Side-chain swaps in a minibinder against a nitrite reductase small subunit

The target is the nitrite reductase (NADH) small subunit from Microbulbifer.

Target sequence: MYQASAKPDPFNSIAITRPQWLPICRRSDLVSNSGVCALWGDTSSEKAGNTFRSEKKKGIALFFLPGQDRQLYAVDNWDPIAQAGVISRGIIAELEGELTIASPLYKHHFRLEDGVCMEDANIQLATYPLAFNGNTVYIGCNK

Starting minibinder: SMYHTYNLLFIRYDLPDLEPFLATVRNARSIPHAIRMLLAELRRQGVADRDVEILDAHREPDPQ

Modelled complex:
Amino acid sequence: MYQASAKPDPFNSIAITRPQWLPICRRSDLVSNSGVCALWGDTSSEKAGNTFRSEKKKGIALFFLPGQDRQLYAVDNWDPIAQAGVISRGIIAELEGELTIASPLYKHHFRLEDGVCMEDANIQLATYPLAFNGNTVYIGCNK
Amino acid sequence: SMYHTYNLLFIRYDLPDLEPFLATVRNARSIPHAIRMLLAELRRQGVADRDVEILDAHREPDPQ
């Protein structure tokens, strides 16, 4: 007899989210086979909409790899090992069949797909979904 | 059998805007299988297949 009640299924096979999509740059801002740093952050709308000062945008490293199956990657620009915002200046390298970015300061390799450090799996950069729409590049964040 | 996790980017034409959705589909054998699983789930939610367009699909690296 099939159970009538749904047991909690903490391992649901499908999770669907609708990111908040924000424009981050134009396609023409991207550099083939290289990183660029884009500043991204929530605009805090306090009173009349001009609230600022300590409002800071974070650096997002964007990598554009034309000719690949996946062409766009976004990770935090902050290198937590080097304690510096330098990831966008790193060297793209293939290691063990994985696309990585080598930090310019300490030569750690972070996988572009998921941000995991190849040398220390306890360290991971945040990654973000990207999408083209026309000539605009959008970054998604969960809300 | 070899099951993996796939990330799918898709839009719904039955909504007033065309902002993409993300689906994480676990326990799929391939991209076509993950798409079928996503479409089946969307059908259960009342979304017709013709209203869905898959924009992108990637396999996540397997956990170690």

All structures here are models, and every effect on binding is a computed estimate that no experiment has tested.

1. His58Glu, in the binder's third strand, is predicted to impair binding relative to the starting design, which remains the reference. The swap trades an imidazole ring for a negative charge. Neither version settles into a reliable position on the target, so contacts cannot explain the loss.

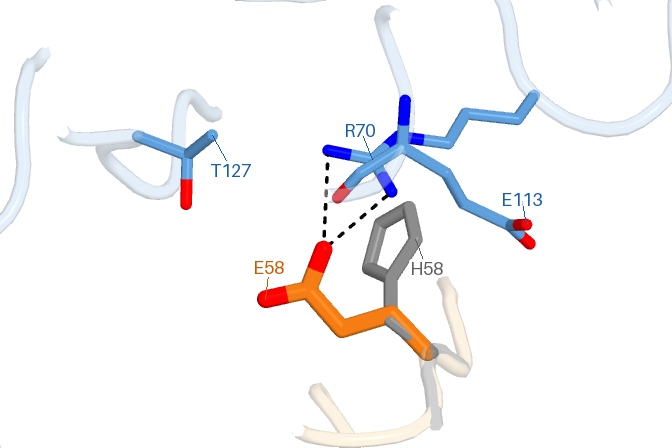
His58Glu with the old binder laid onto the new pose, showing the old side chain in gray, the new one in orange and target Arg70, Glu113 and Thr127 in blue. The close-ups each come from a single predicted structure, whose polar contacts are dashed; the text counts only contacts that most of the models share.

2. Gln45Asp, in the binder's helix, leaves predicted binding about the same. The side chain becomes shorter and acidic, but the binder's placement is still uncertain, and the swap is dropped.

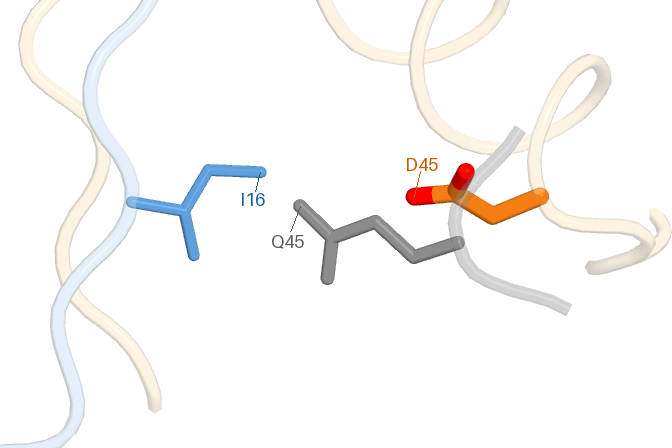
Gln45Asp, shown with target Ile16.

3. With Glu19Ser, in the loop before the binder's second strand, predicted binding is stronger. The binder now takes a well-defined position, with a backbone hydrogen bond linking its Ser19 to target Arg18. A small, neutral residue may help the loop settle there, though there are no dependable earlier contacts for comparison. This design becomes the reference.

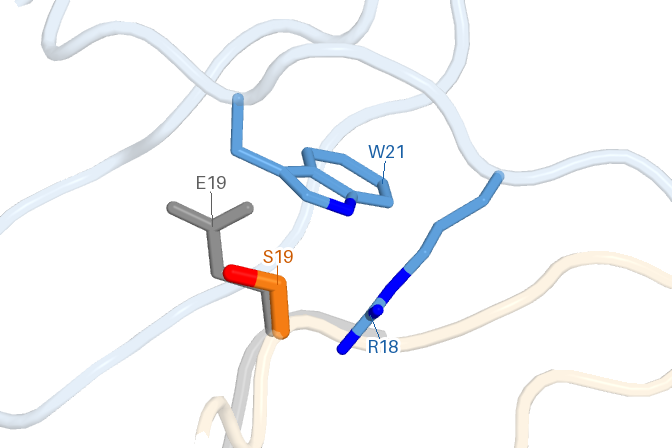
Glu19Ser, with target Arg18 and Trp21.

4. Arg26Lys, in the second strand, makes no real difference to predicted binding. Both residues rest against target Ser13 and share a main-chain hydrogen bond with it. Lysine preserves the charge as well as the contacts, and the reference keeps arginine.

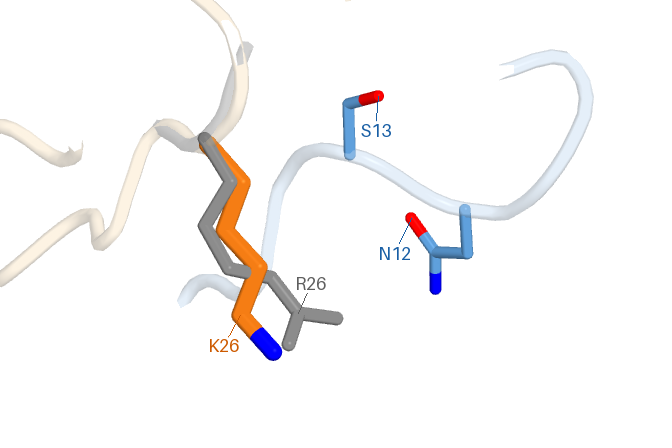
Arg26Lys alongside target Asn12 and Ser13.

5. Leu9Trp, in the first strand, is predicted to impair binding. Leucine lies against target Trp21, whereas the tryptophan design can no longer be placed reliably. The rigid indole may not fit the space that leucine fills, and the swap is discarded.

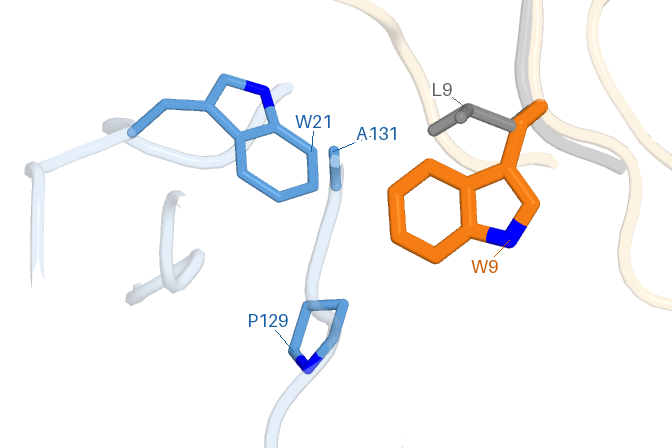
Leu9Trp laid onto the earlier design's pose, with target Trp21, Pro129 and Ala131.

6. Predicted binding is weaker with His58Gln in the third strand. In the reference, histidine both leans on target Arg70 and hydrogen-bonds to it, while glutamine only grazes target Asp69, Arg70 and Gln71. A flexible amide apparently cannot replace the ring's combination of flat surface and polar atoms, so histidine stays.

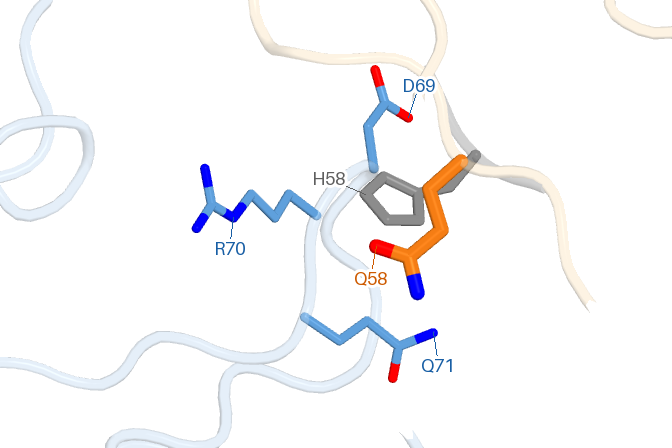
His58Gln with the old binder laid onto the new pose, showing target Asp69, Arg70 and Gln71.

7. Glu60Leu, in the loop after the third strand, leaves predicted binding essentially unchanged. It removes a negative charge close to target Glu113, which the leucine only brushes. Elsewhere, binder Leu22 loses its contact with target Pro129, possibly offsetting any relief from repulsion. The swap is not kept.

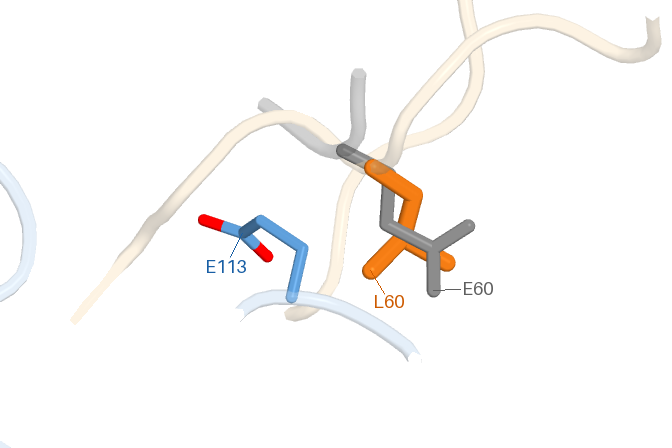
Glu60Leu and target Glu113.

8. Arg26Gln is predicted to be neutral for binding, and the reference stands. Glutamine retains both the backbone hydrogen bond and the packing with target Ser13, which suggests that this second-strand position does not need a positive charge.

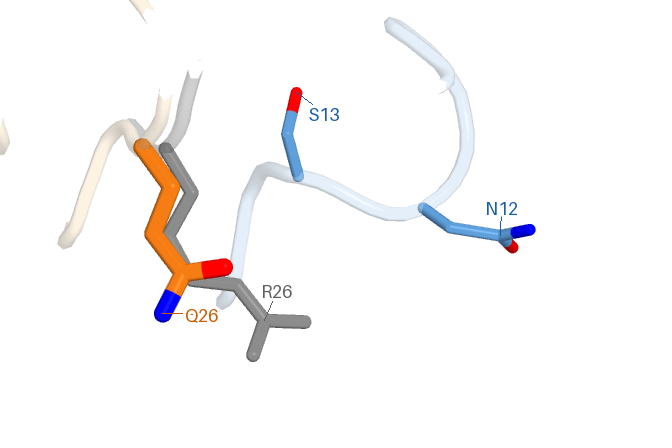
Arg26Gln, with target Asn12 and Ser13.

9. With Arg26Asn, predicted binding again holds level. The shorter side chain gives up the packing against target Ser13, but the bond between the backbones survives. That bond needs no particular side chain, which probably explains the tolerance here. Arginine is retained.

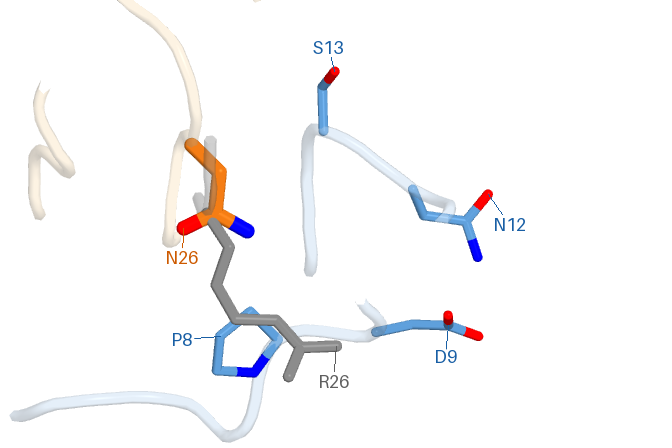
Arg26Asn, shown with target Pro8, Asp9, Asn12 and Ser13.

10. Asp56Glu, in the third strand, is predicted to improve binding. Aspartate has no consistent contact with the target, while glutamate, one methylene longer, just reaches target Asp69, Arg70 and Gln71. Bringing the carboxylate nearer the arginine may help, although such light contact is thin evidence. The swap joins Glu19Ser in the reference.

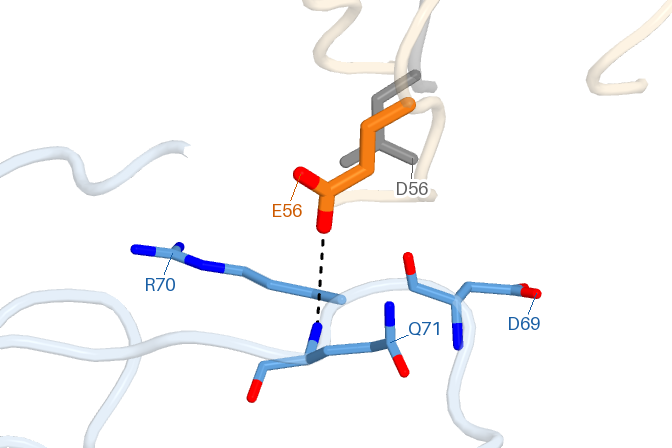
Asp56Glu alongside target Asp69, Arg70 and Gln71.

11. Leu9Tyr makes predicted binding much weaker. Tyrosine keeps the first strand's contact with target Trp21 and adds one with target Pro129, but binder Leu22 loses its own hold on that proline. As with tryptophan, an aromatic ring seems to fit poorly, here perhaps by displacing a neighbor. The reference is unchanged.

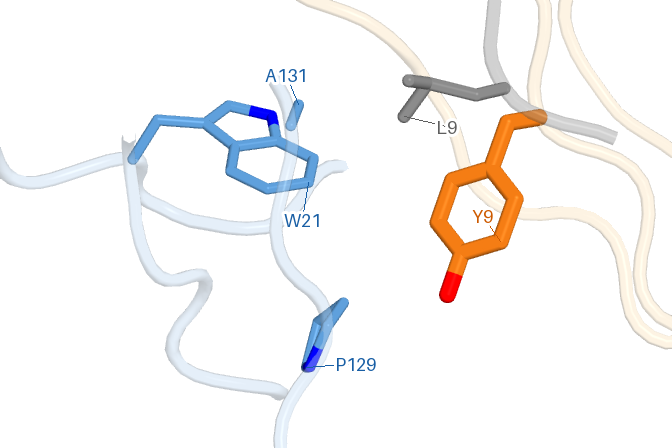
Leu9Tyr, with target Trp21, Pro129 and Ala131.

12. Leu9Met makes predicted binding much stronger. Where leucine sits against target Trp21, methionine meets Ala131 in a target strand. Its unbranched, flexible chain can plausibly reach this small hydrophobic surface in a way that branched leucine and the rigid aromatics cannot. The reference now carries Glu19Ser/Asp56Glu/Leu9Met.

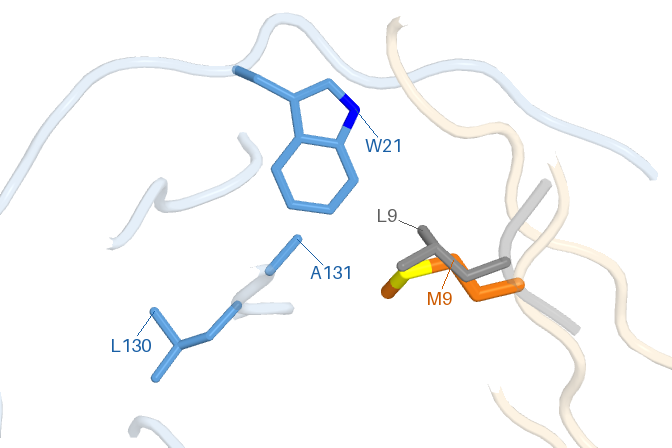
Leu9Met, with target Trp21, Leu130 and Ala131.

13. Asn27Gly, in the second strand, has little effect on predicted binding. A glancing contact with target Ser13 gives way to an equally faint one with target Asn12, and binder Arg26 stops packing against Ser13. These contacts appear to matter little, and the swap is left out.

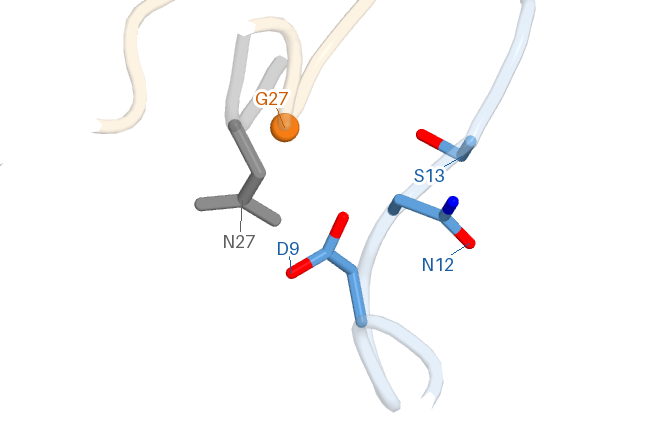
Asn27Gly, shown with target Asp9, Asn12 and Ser13.

14. Ala23Leu, also in the second strand, is predicted to impair binding severely. Alanine only skims target Ala15 and Ile16. Leucine presses against both and against target Ile14, but Leu38 in the binder's helix loses its contact with Ile16. The added bulk may wedge the helix away from the target strand, costing more than the new contacts bring. Alanine stays.

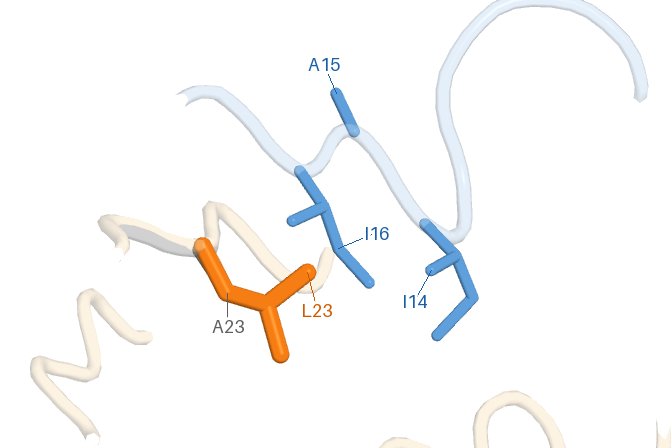
Ala23Leu alongside target Ile14, Ala15 and Ile16.

15. Predicted binding is about the same with Asn27Glu. Asparagine's faint touch on target Ser13 disappears, and glutamate finds no lasting partner. This fits a position at the margin of the interface, and the reference stands.

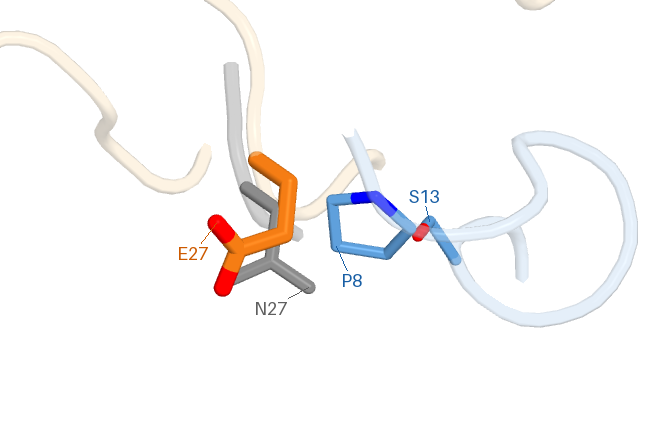
Asn27Glu, with target Pro8 and Ser13.

16. Arg26Lys, now made in the reference with three swaps, again leaves predicted binding unchanged. Lysine reproduces arginine's main-chain hydrogen bond and packing with target Ser13, and it is not carried forward.

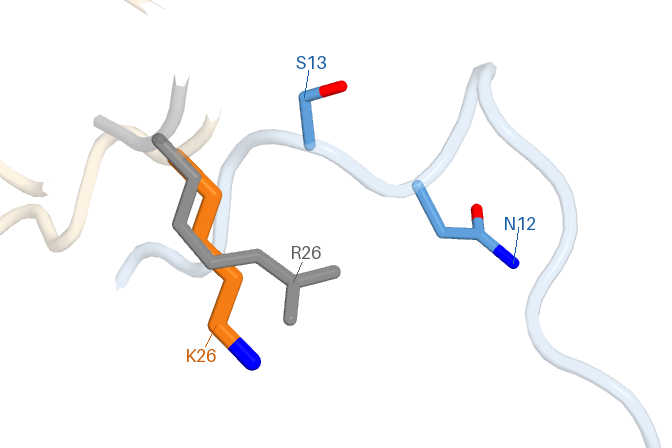
Arg26Lys, shown with target Asn12 and Ser13.

17. Leu42Tyr, in the helix, is predicted neither to improve nor to impair binding. Tyrosine rests on target Ile16, which leucine hardly reaches. However, binder Phe10 comes away from that isoleucine, binder Glu41 from target Ile14, and binder Pro61 from target Arg111. The gain and the losses may cancel, and leucine is kept.

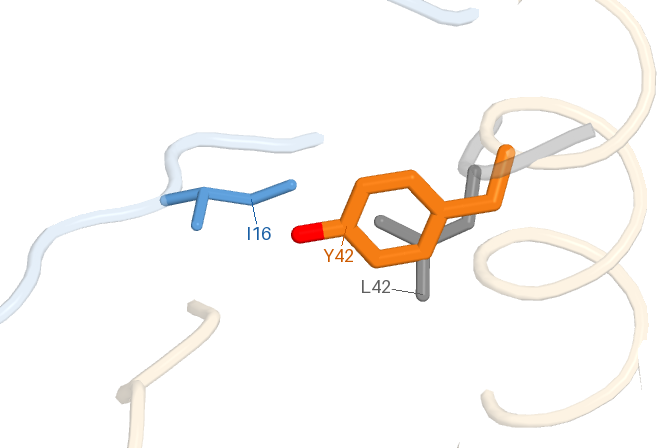
Leu42Tyr and target Ile16.

18. With Phe21Trp, in the second strand, predicted binding hardly moves. Either ring lies against target Ile16 and Arg18, so phenylalanine seems to cover the useful surface already. It remains in the reference.

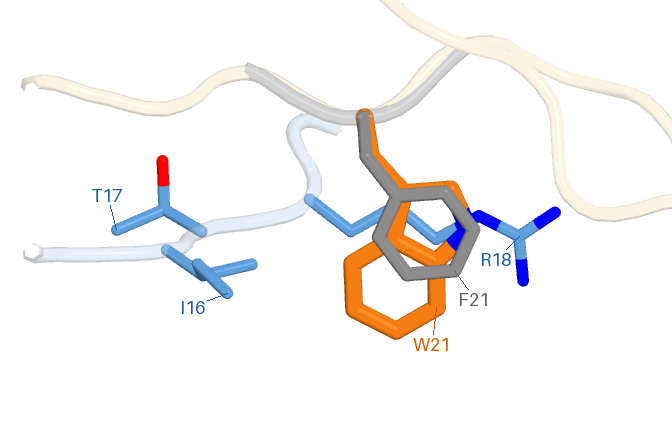
Phe21Trp alongside target Ile16, Thr17 and Arg18.

19. His58Arg, in the third strand, gives weaker predicted binding. In the current reference, histidine sits against target Arg70 and hydrogen-bonds to target Glu113. Arginine contacts both and forms a salt bridge with Glu113, but it also puts a positive charge beside Arg70. Meanwhile, binder Asn7 loses its hydrogen bond to Glu113, and binder Pro61 loses contact with target Glu98. The repulsion and these losses probably outweigh the salt bridge, and histidine stays.

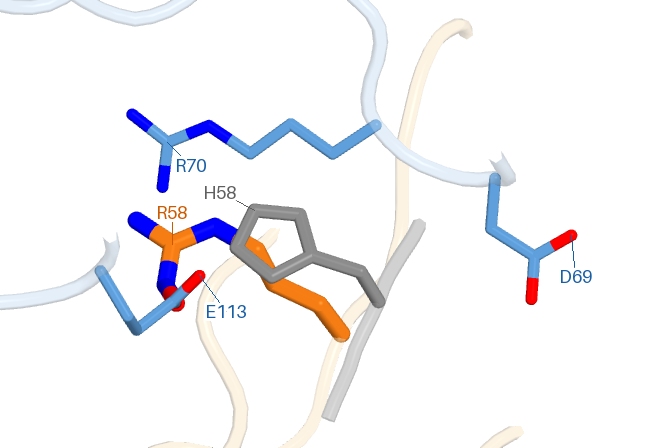
His58Arg, with target Asp69, Arg70 and Glu113.

The best design overall is Leu9Met/Glu19Ser/Asp56Glu. Its predicted binding is much stronger than that of the starting design, and its interface is modeled with confidence.

Final sequence: SMYHTYNLMFIRYDLPDLSPFLATVRNARSIPHAIRMLLAELRRQGVADRDVEILEAHREPDPQ

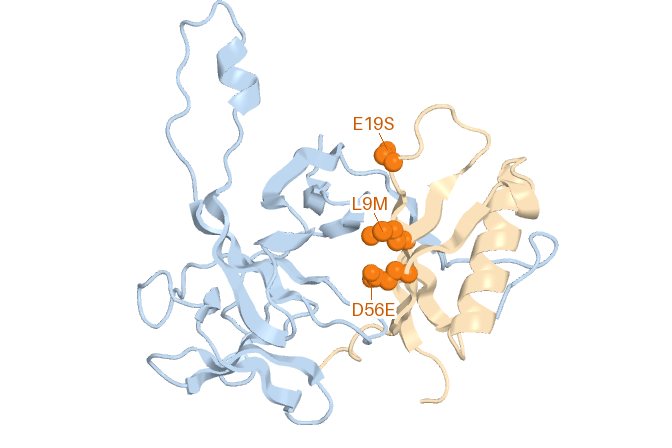
The whole final complex, with the target in pale blue, the binder in pale orange and the side chains of Leu9Met/Glu19Ser/Asp56Glu as orange spheres.

For this target, the predictions favor a binder that pairs a strand with the target's backbone: binder Leu22, Thr24 and Arg26 hydrogen-bond to target Thr17, Ala15 and Ser13, respectively. Mostly hydrophobic side chains surround this pairing. Binder Phe10, Phe21 and Leu38 cover target Ile16, binder Val25 and Glu41 meet target Ile14, and binder Leu22 lies against target Pro19 and Pro129. In the adjoining loop, binder Asp17 and Ser19 hydrogen-bond to target Arg18, and binder Pro20 rests on target Trp21.

Among the residues tried, the models prefer flexible, hydrophobic methionine at binder position 9, small, polar serine at 19 and compact alanine at 23. At the target's charged patch, they favor glutamate at binder position 56, long enough to reach target Arg70, and histidine at 58, which spans target Arg70 and Glu113. Binder Asn7 and Pro61 add further contacts with that glutamate.

The predictions argue against aromatic rings at binder position 9, added bulk at 23, and glutamate, glutamine or arginine at 58. The swaps tried at 21, 26, 27, 42, 45 and 60 make little difference. A new contact is best judged together with its effect on the rest of the interface, since the larger side chains that gain contacts here at their neighbors' expense bring no predicted benefit.